# Mutations in a minibinder against an archaeal HTH hxlR-type protein

The target was an HTH hxlR-type domain-containing protein from Archaea.

Target sequence: MRCPLCEIMNVISKKWALLIINAIGNTNSIRFGELKRVLIGINSKVLSDRLKDIEAVGIIRRKSFDEIPPHVEYSLTGNGKSFRKAMIPLMDWFYSHHKQNSKTPCDTAYQIEKWD

Starting binder sequence: NPPPTKEEIEEAKEETKELAKEFLKENPGFKKSPFGRKFAVLMAMVMHPPPIDLSDEQWDKLVEEIVEEISEELQ

This is the structural model for those sequences.
């Protein structure tokens, strides 16, 4: 497949992908463990696989820190910030049309932080 | 966690489809392309996730089924 749009759509259509992007965009940077905690029900392998795919299409960046213990953080690229900004009006539409009937509180992964 | 029943999956499908159709009615620019219809379904799934535990394969299958049904109904 050589279609870049098809590659991006394949990545973002997988379960968790849009929630991961939104959760990362709610912060300046975020560690793997914190992402796993806010994404209730995701297992580590799925999270790791999604992060690799999302990074490969240029939406997030991964940064390793050589400290003790070593850790990894994720943040949005410039393209990732632009993508999330374009998503916000769409997310607002769905949020405003259904939020009153939820029996569970919105998790942090579903919150939209409108930075800059 | 027990796997979802066929009834639970069908209910989730109908709820998601109805929300996606409402979005497409109010945002007709998305209605004319397969990409736009798929994106509406994905956003409905993400913003109002079914109250069932779907595997990745079940998720992908459900999204494709809803998109196909919406596309057939728009003919």

All structures and binding outcomes below were predicted by a model, and experiments might show otherwise.

## Design 1

Mutating lysine 38 to serine in the binder's second helix made binding less likely, by the model. Lys38 had rested against target Met9, whereas the mutant could not be placed reliably. Serine was probably too short to replace lysine's hydrocarbon stem. The starting binder remained the reference.

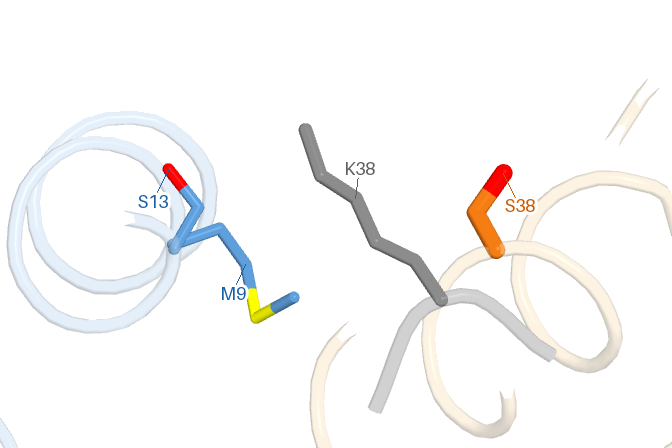
Binder lysine 38 to serine beside target Met9 and Ser13, with the old side chain gray, the new one orange and target residues blue. The close-ups each come from a single predicted structure, whose polar contacts are dashed; a bond that most other predictions lack is treated as absent in the text.

## Design 2

Phenylalanine 30 to tyrosine, in a loop, and phenylalanine 39 to methionine, in helix 2, together raised the predicted likelihood of binding. Tyr30 preserved the contact with target Leu90, while Met39 kept target Met87 and exchanged Leu90 for Met9. A flexible chain may have suited this methionine-rich patch, although neither mutation was isolated. Both entered the reference.

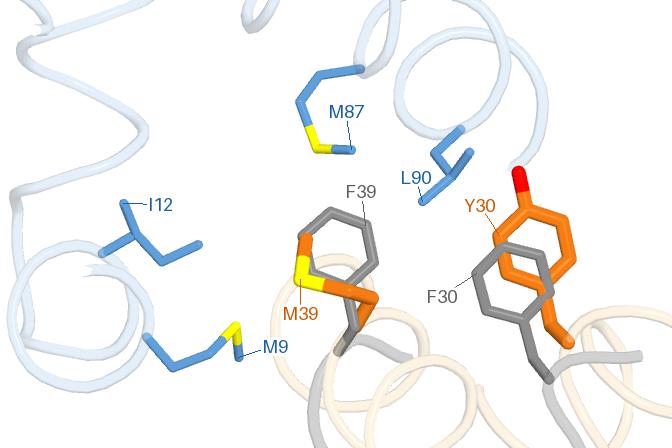
Phenylalanine 39 to methionine and phenylalanine 30 to tyrosine, with target Met9, Ile12, Met87 and Leu90.

## Design 3

With alanine 40 to glutamate and alanine 44 to leucine in helix 2, the model judged binding far less likely. Ala44 had packed against target Phe94 and Ala40 had grazed it; the mutant gave no dependable complex. Either charge or extra bulk beside the ring could have been responsible. Neither mutation was kept.

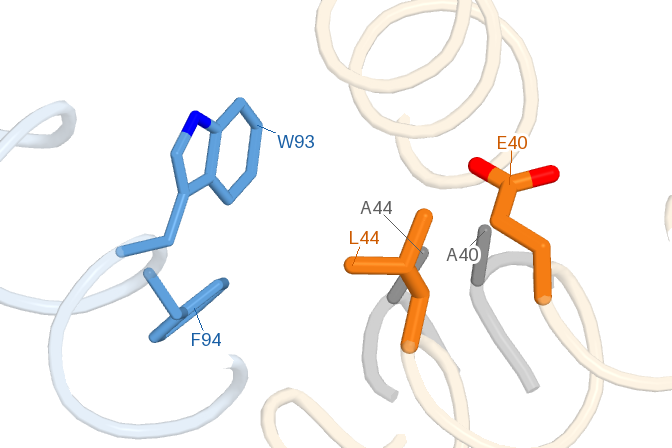
Alanine 44 to leucine and alanine 40 to glutamate, near target Trp93 and Phe94.

## Design 4

Alanine 40 to leucine and valine 46 to methionine, both in helix 2, left the modelled chance of binding about the same. Leu40 reached target Phe94, which binder Phe23 no longer touched. Met46 retained target Leu18 and Leu19 and added a backbone hydrogen bond to Tyr110, and binder Met39 gained target Ile12. Gains and losses may have cancelled, and the reference stood.

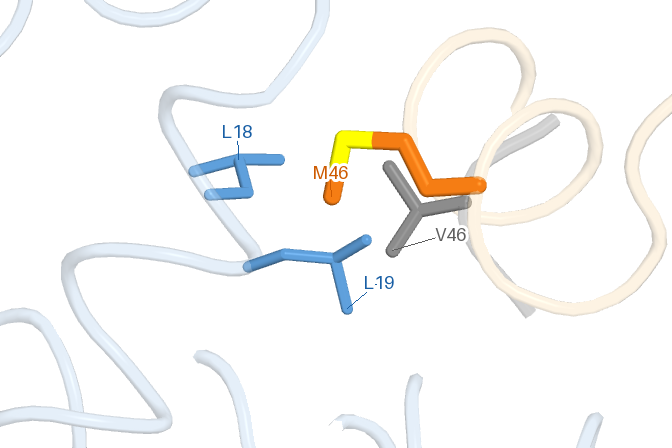
Binder valine 46 to methionine, with target Leu18 and Leu19.

## Design 5

Changing phenylalanine 23 to valine in helix 1 gave a design predicted to be less likely to bind. Valine still met target Trp93 and Phe94 but lost Leu90. Binder Leu19 also lost target Phe94, Met39 lost target Met9, and His48 lost its hydrogen bond to the Phe94 backbone. The ring apparently helped seat its neighbours, and it was retained.

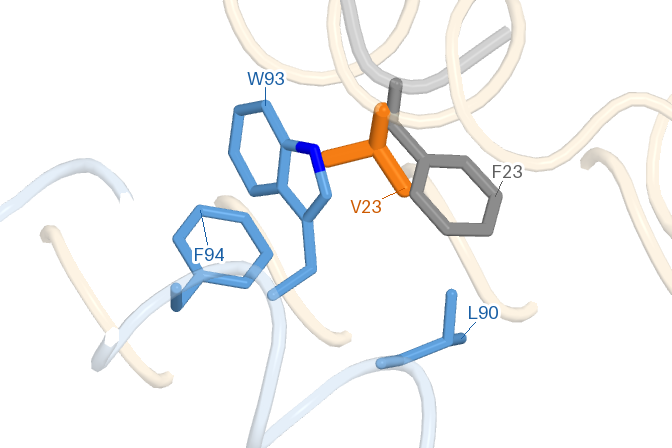
Phenylalanine 23 to valine, with target Leu90, Trp93 and Phe94.

## Design 6

Methionine 45 to leucine, in helix 2, made the design far more likely to bind, by the model. Neither residue touched the target consistently, so the contacts did not explain the gain. Leucine may have steadied the binder's own fold. This design became the reference.

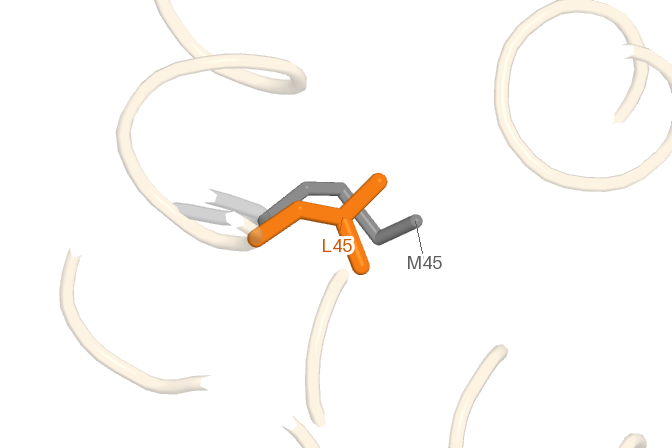
Methionine 45 to leucine, with no target residue near enough to draw.

## Design 7

Leucine 19 to methionine, methionine 47 to glycine and tryptophan 59 to phenylalanine, one in each helix, sharply lowered the predicted likelihood of binding. Binder Leu19 had contacted target Trp93 and Phe94, and Met47 had lain among target Met91, Phe94, Tyr95 and Tyr110. Trp59 had covered target Lys14 and Lys15 and hydrogen-bonded to the Ser13 backbone.

No reliable arrangement emerged, and the mutations were dropped. Glycine removes side-chain packing and weakens helices, while phenylalanine lacks tryptophan's hydrogen-bond donor; either might have contributed.

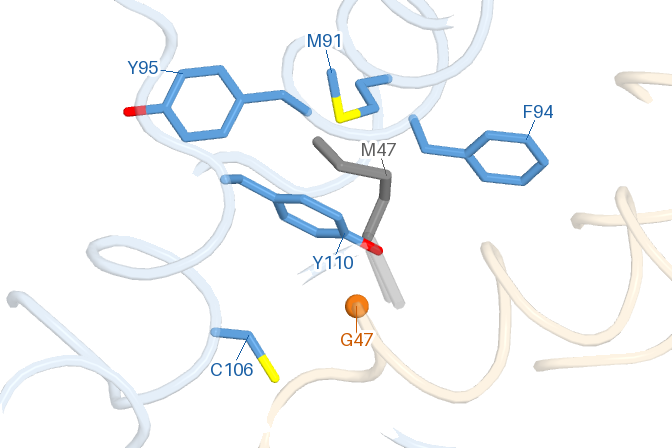
Methionine 47 to glycine, with target Met91, Phe94, Tyr95 and Tyr110.

## Design 8

After mutation of lysine 32 to glycine, the model found binding about as likely as before. This loop position made no lasting target contact in either form. New contacts from binder Leu19 to target His98 and binder Pro49 to target Pro105 brought no evident benefit, and the reference was unchanged.

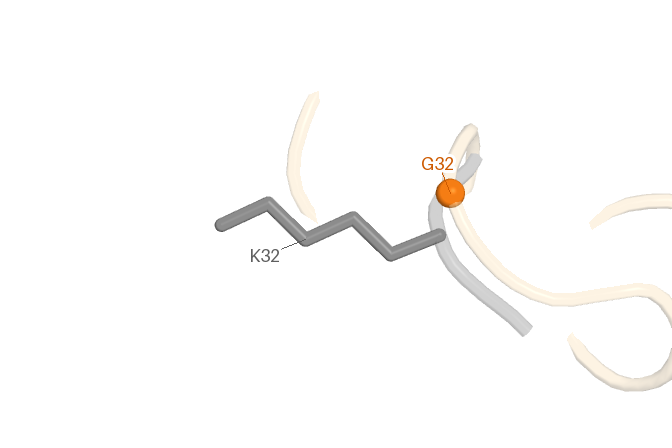
Lysine 32 to glycine, with no target residue within drawing range.

## Design 9

Glutamate 22 to phenylalanine and phenylalanine 23 to valine in helix 1, with aspartate 56 to tyrosine in helix 3, made predicted binding far less likely. Glu22 had leaned on target Trp93, Phe23 had met target Leu90, Trp93 and Phe94, and Asp56 had formed a salt bridge with target Arg50. The mutant's placement was uncertain. Val23 had already been unfavourable alone, and removing the charge pair plausibly added to the cost. None was adopted.

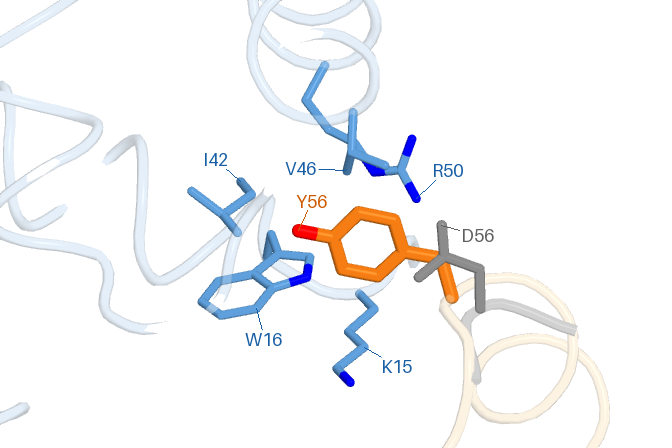
Aspartate 56 to tyrosine, laid onto the earlier design's pose, with target Lys15, Trp16, Val46 and Arg50.

## Design 10

A design combining tyrosine 30 to alanine, histidine 48 to glutamine and tryptophan 59 to tyrosine was far less likely to bind, by the model. Ala30 lost target Leu90. In the loop after helix 2, His48 had packed and hydrogen-bonded with target Phe94 and His98, but glutamine only brushed His98. Tyr59 kept target Lys15 while losing Lys14 and the bond to Ser13. These losses could not be separated, and the design was set aside.

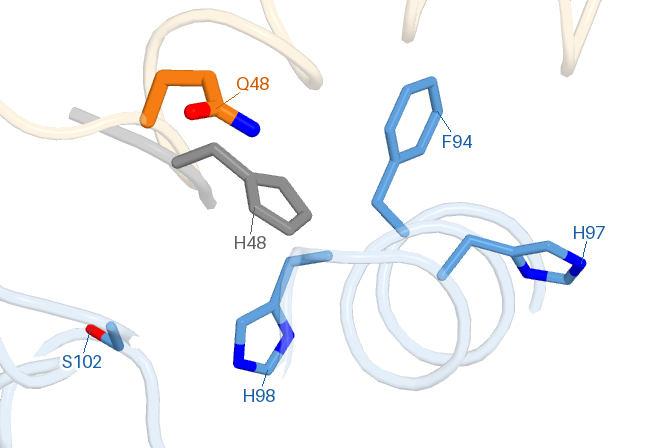
Histidine 48 to glutamine, with target Phe94, His97, His98 and Ser102.

## Design 11

When tyrosine 30 to alanine was paired with aspartate 60 to proline, the modelled likelihood of binding fell steeply. Ala30 again lost target Leu90, and Pro60 merely grazed target Ser13 where aspartate had formed a salt bridge with Lys14. Proline may also have distorted helix 3. A new contact between binder Leu42 and target Ile12 did not compensate, and the reference stood.

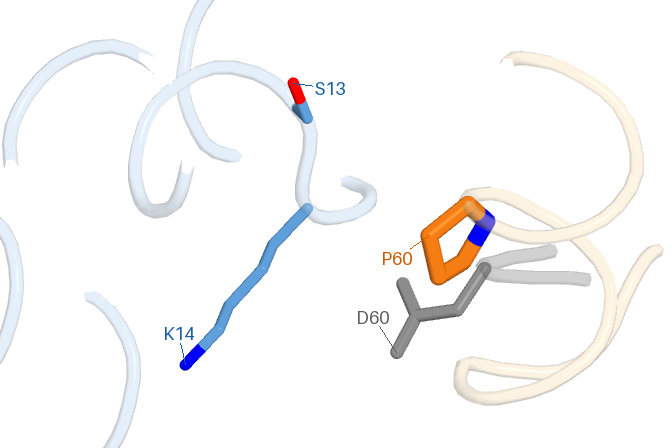
Aspartate 60 to proline, beside target Ser13 and Lys14.

## Design 12

Histidine 48 to asparagine made little difference to the predicted chance of binding. Asparagine kept packing and hydrogen bonding with target His98 but gave up the Phe94 contact and the bonds to the target backbone. A compact polar residue engaging His98 therefore seemed sufficient. The reference kept His48.

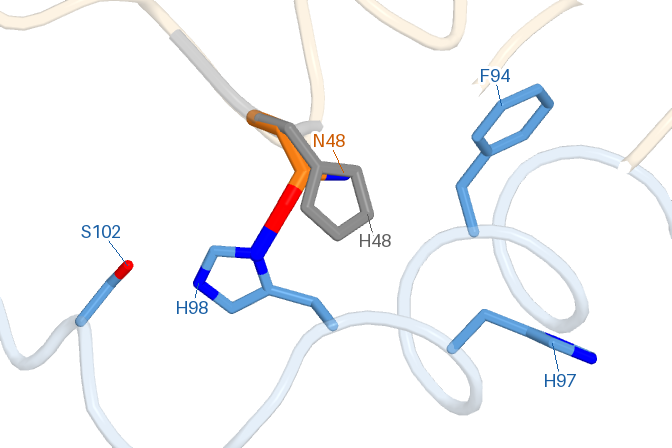
Histidine 48 to asparagine, with target Phe94, His97, His98 and Ser102.

## Design 13

With tyrosine 30 to leucine and methionine 47 to leucine, the model considered binding less likely. Leu30 scarcely reached target Leu90, and Leu47 held target Met91 and Phe94 but lost Tyr95 and Tyr110. Leucine may have lacked the reach at either site. Binder Leu19 and Glu22 gained interactions with target His98, but the mutations were not carried forward.

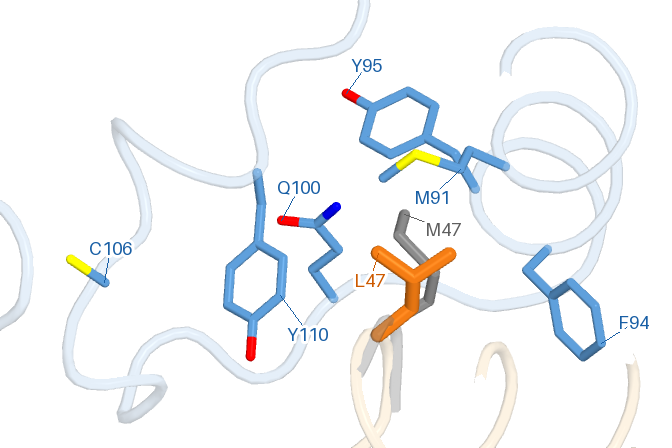
Methionine 47 to leucine, with target Met91, Phe94, Tyr95 and Tyr110.

## Design 14

Lysine 38 to alanine, methionine 39 to phenylalanine and lysine 61 to glutamate reduced the computed likelihood of binding. Ala38 retained only a glancing contact with target Met9. Phe39 kept target Met87 and traded Met9 and Ile12 for Leu18, Phe83 and Leu90, while binder position 61, in helix 3, stayed unengaged. Poorer coverage of Met9 was a possible cause, consistent with design 1. The reference was retained.

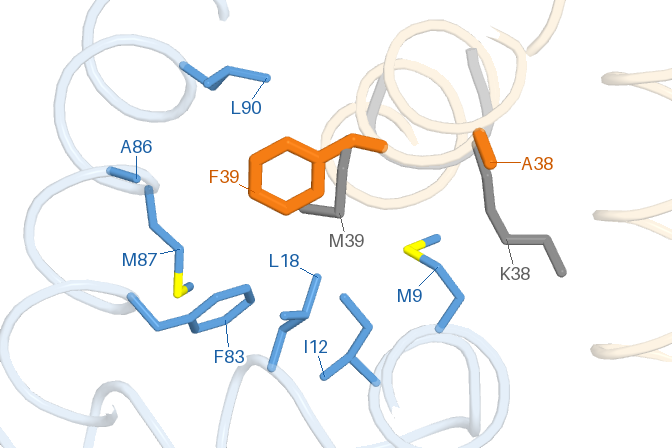
Methionine 39 to phenylalanine and lysine 38 to alanine, with target Met9, Ile12, Leu18, Phe83, Met87 and Leu90.

## Design 15

Glycine 29 to glutamate, lysine 32 to glycine and phenylalanine 35 to asparagine yielded a design more likely to bind, by the model. Loop positions 29 and 32 had no persistent target contacts before or after. In helix 2, Asn35 kept target Met9 but lost Leu5, so the contacts offered no explanation. Gly32 alone had been neutral, which pointed to the other mutations or the combination. All three entered the reference.

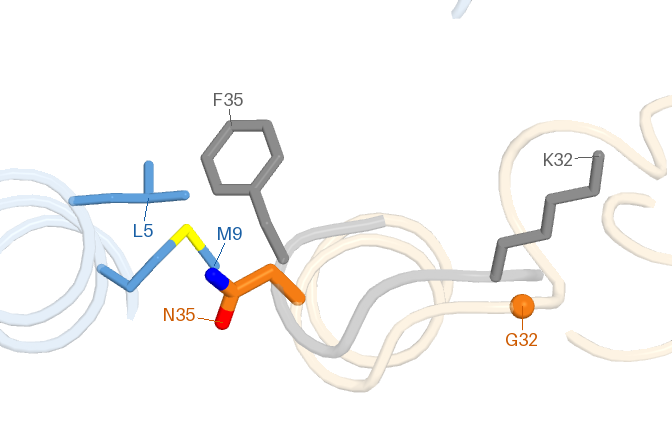
Phenylalanine 35 to asparagine and lysine 32 to glycine, with target Leu5 and Met9.

## Design 16

Following asparagine 35 to lysine and histidine 48 to arginine, binding was predicted to be far less likely. Lys35 only skimmed target Cys6 and Met9. Arg48 lost target Phe94, although it kept His98 and made backbone hydrogen bonds to His98 and Tyr110; binder Pro49 also gained His98. Long cationic side chains may have fitted one or both sites poorly. Both were discarded.

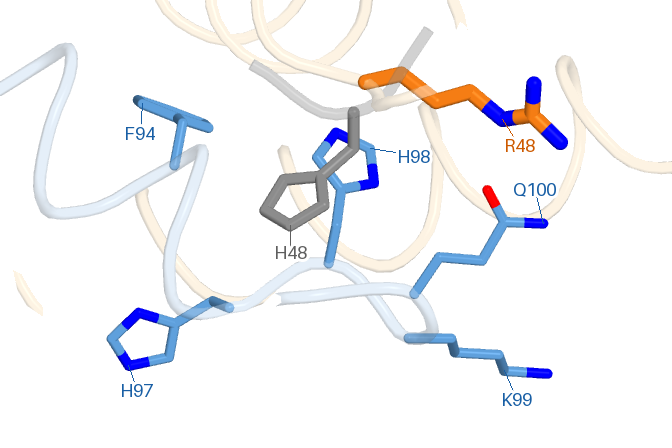
Histidine 48 to arginine, with target Phe94, His97, His98 and Lys99.

## Design 17

Glutamate 15 to tyrosine in helix 1, with asparagine 27 to methionine and aspartate 53 to arginine in loops, lowered the modelled chance of binding. Position 15 remained unengaged, and Met27 packed more fully against target Trp93. Arg53, however, lost the salt bridge that aspartate had made with target Lys15. This charge reversal was a likely, though unisolated, cause. The reference did not change.

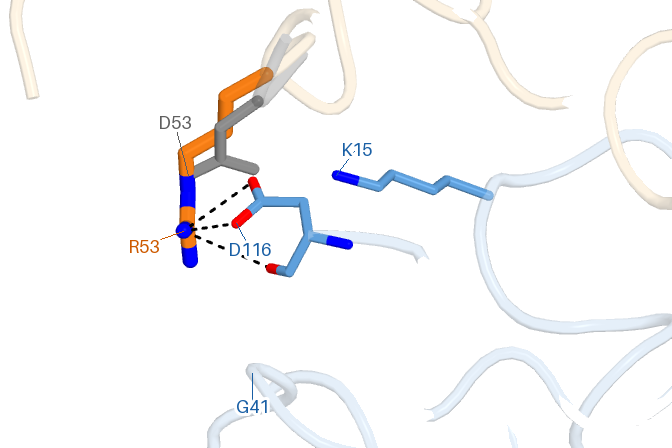
Aspartate 53 to arginine, with target Lys15, Gly41 and Asp116.

## Final design and interface preferences

Design 15 was the best overall and, by the model, far more likely to bind than the starting binder. It carried Glu29, Tyr30, Gly32, Asn35, Met39 and Leu45.

Final binder sequence: NPPPTKEEIEEAKEETKELAKEFLKENPEYKGSPNGRKMAVLMALVMHPPPIDLSDEQWDKLVEEIVEEISEELQ

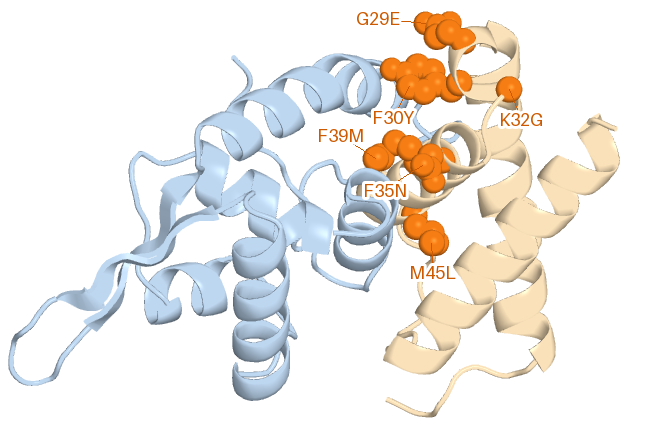
The final complex, with the target pale blue, the binder pale orange and side chains differing from the start as orange spheres.

The predictions favoured a hydrophobic face over target Leu90, Met91, Trp93, Phe94 and Tyr95, formed by binder Leu19, Phe23, Met43, Ala44 and Met47. The case for a large ring at position 23 was direct, whereas support for an aromatic at 30, a small residue at 44 and methionine at 47 came from combined mutations. Target Met9 appeared best covered by long side chains at binder positions 38 and 39. Leucine was strongly preferred over methionine at 45, despite lacking a steady target contact.

Around this core, the favoured designs paired binder Asp53, Asp56 and Asp60 with target Lys15, Arg50 and Lys14, respectively, and kept Trp59 bonded to the target Ser13 backbone. Histidine and asparagine served about equally at 48. The predictions argued against shortening positions 23 or 38 and, less directly, against charge or bulk at the Ala40 and Ala44 pair as in design 3, glycine at 47, longer polar residues at 48, and loss of the interface aspartates.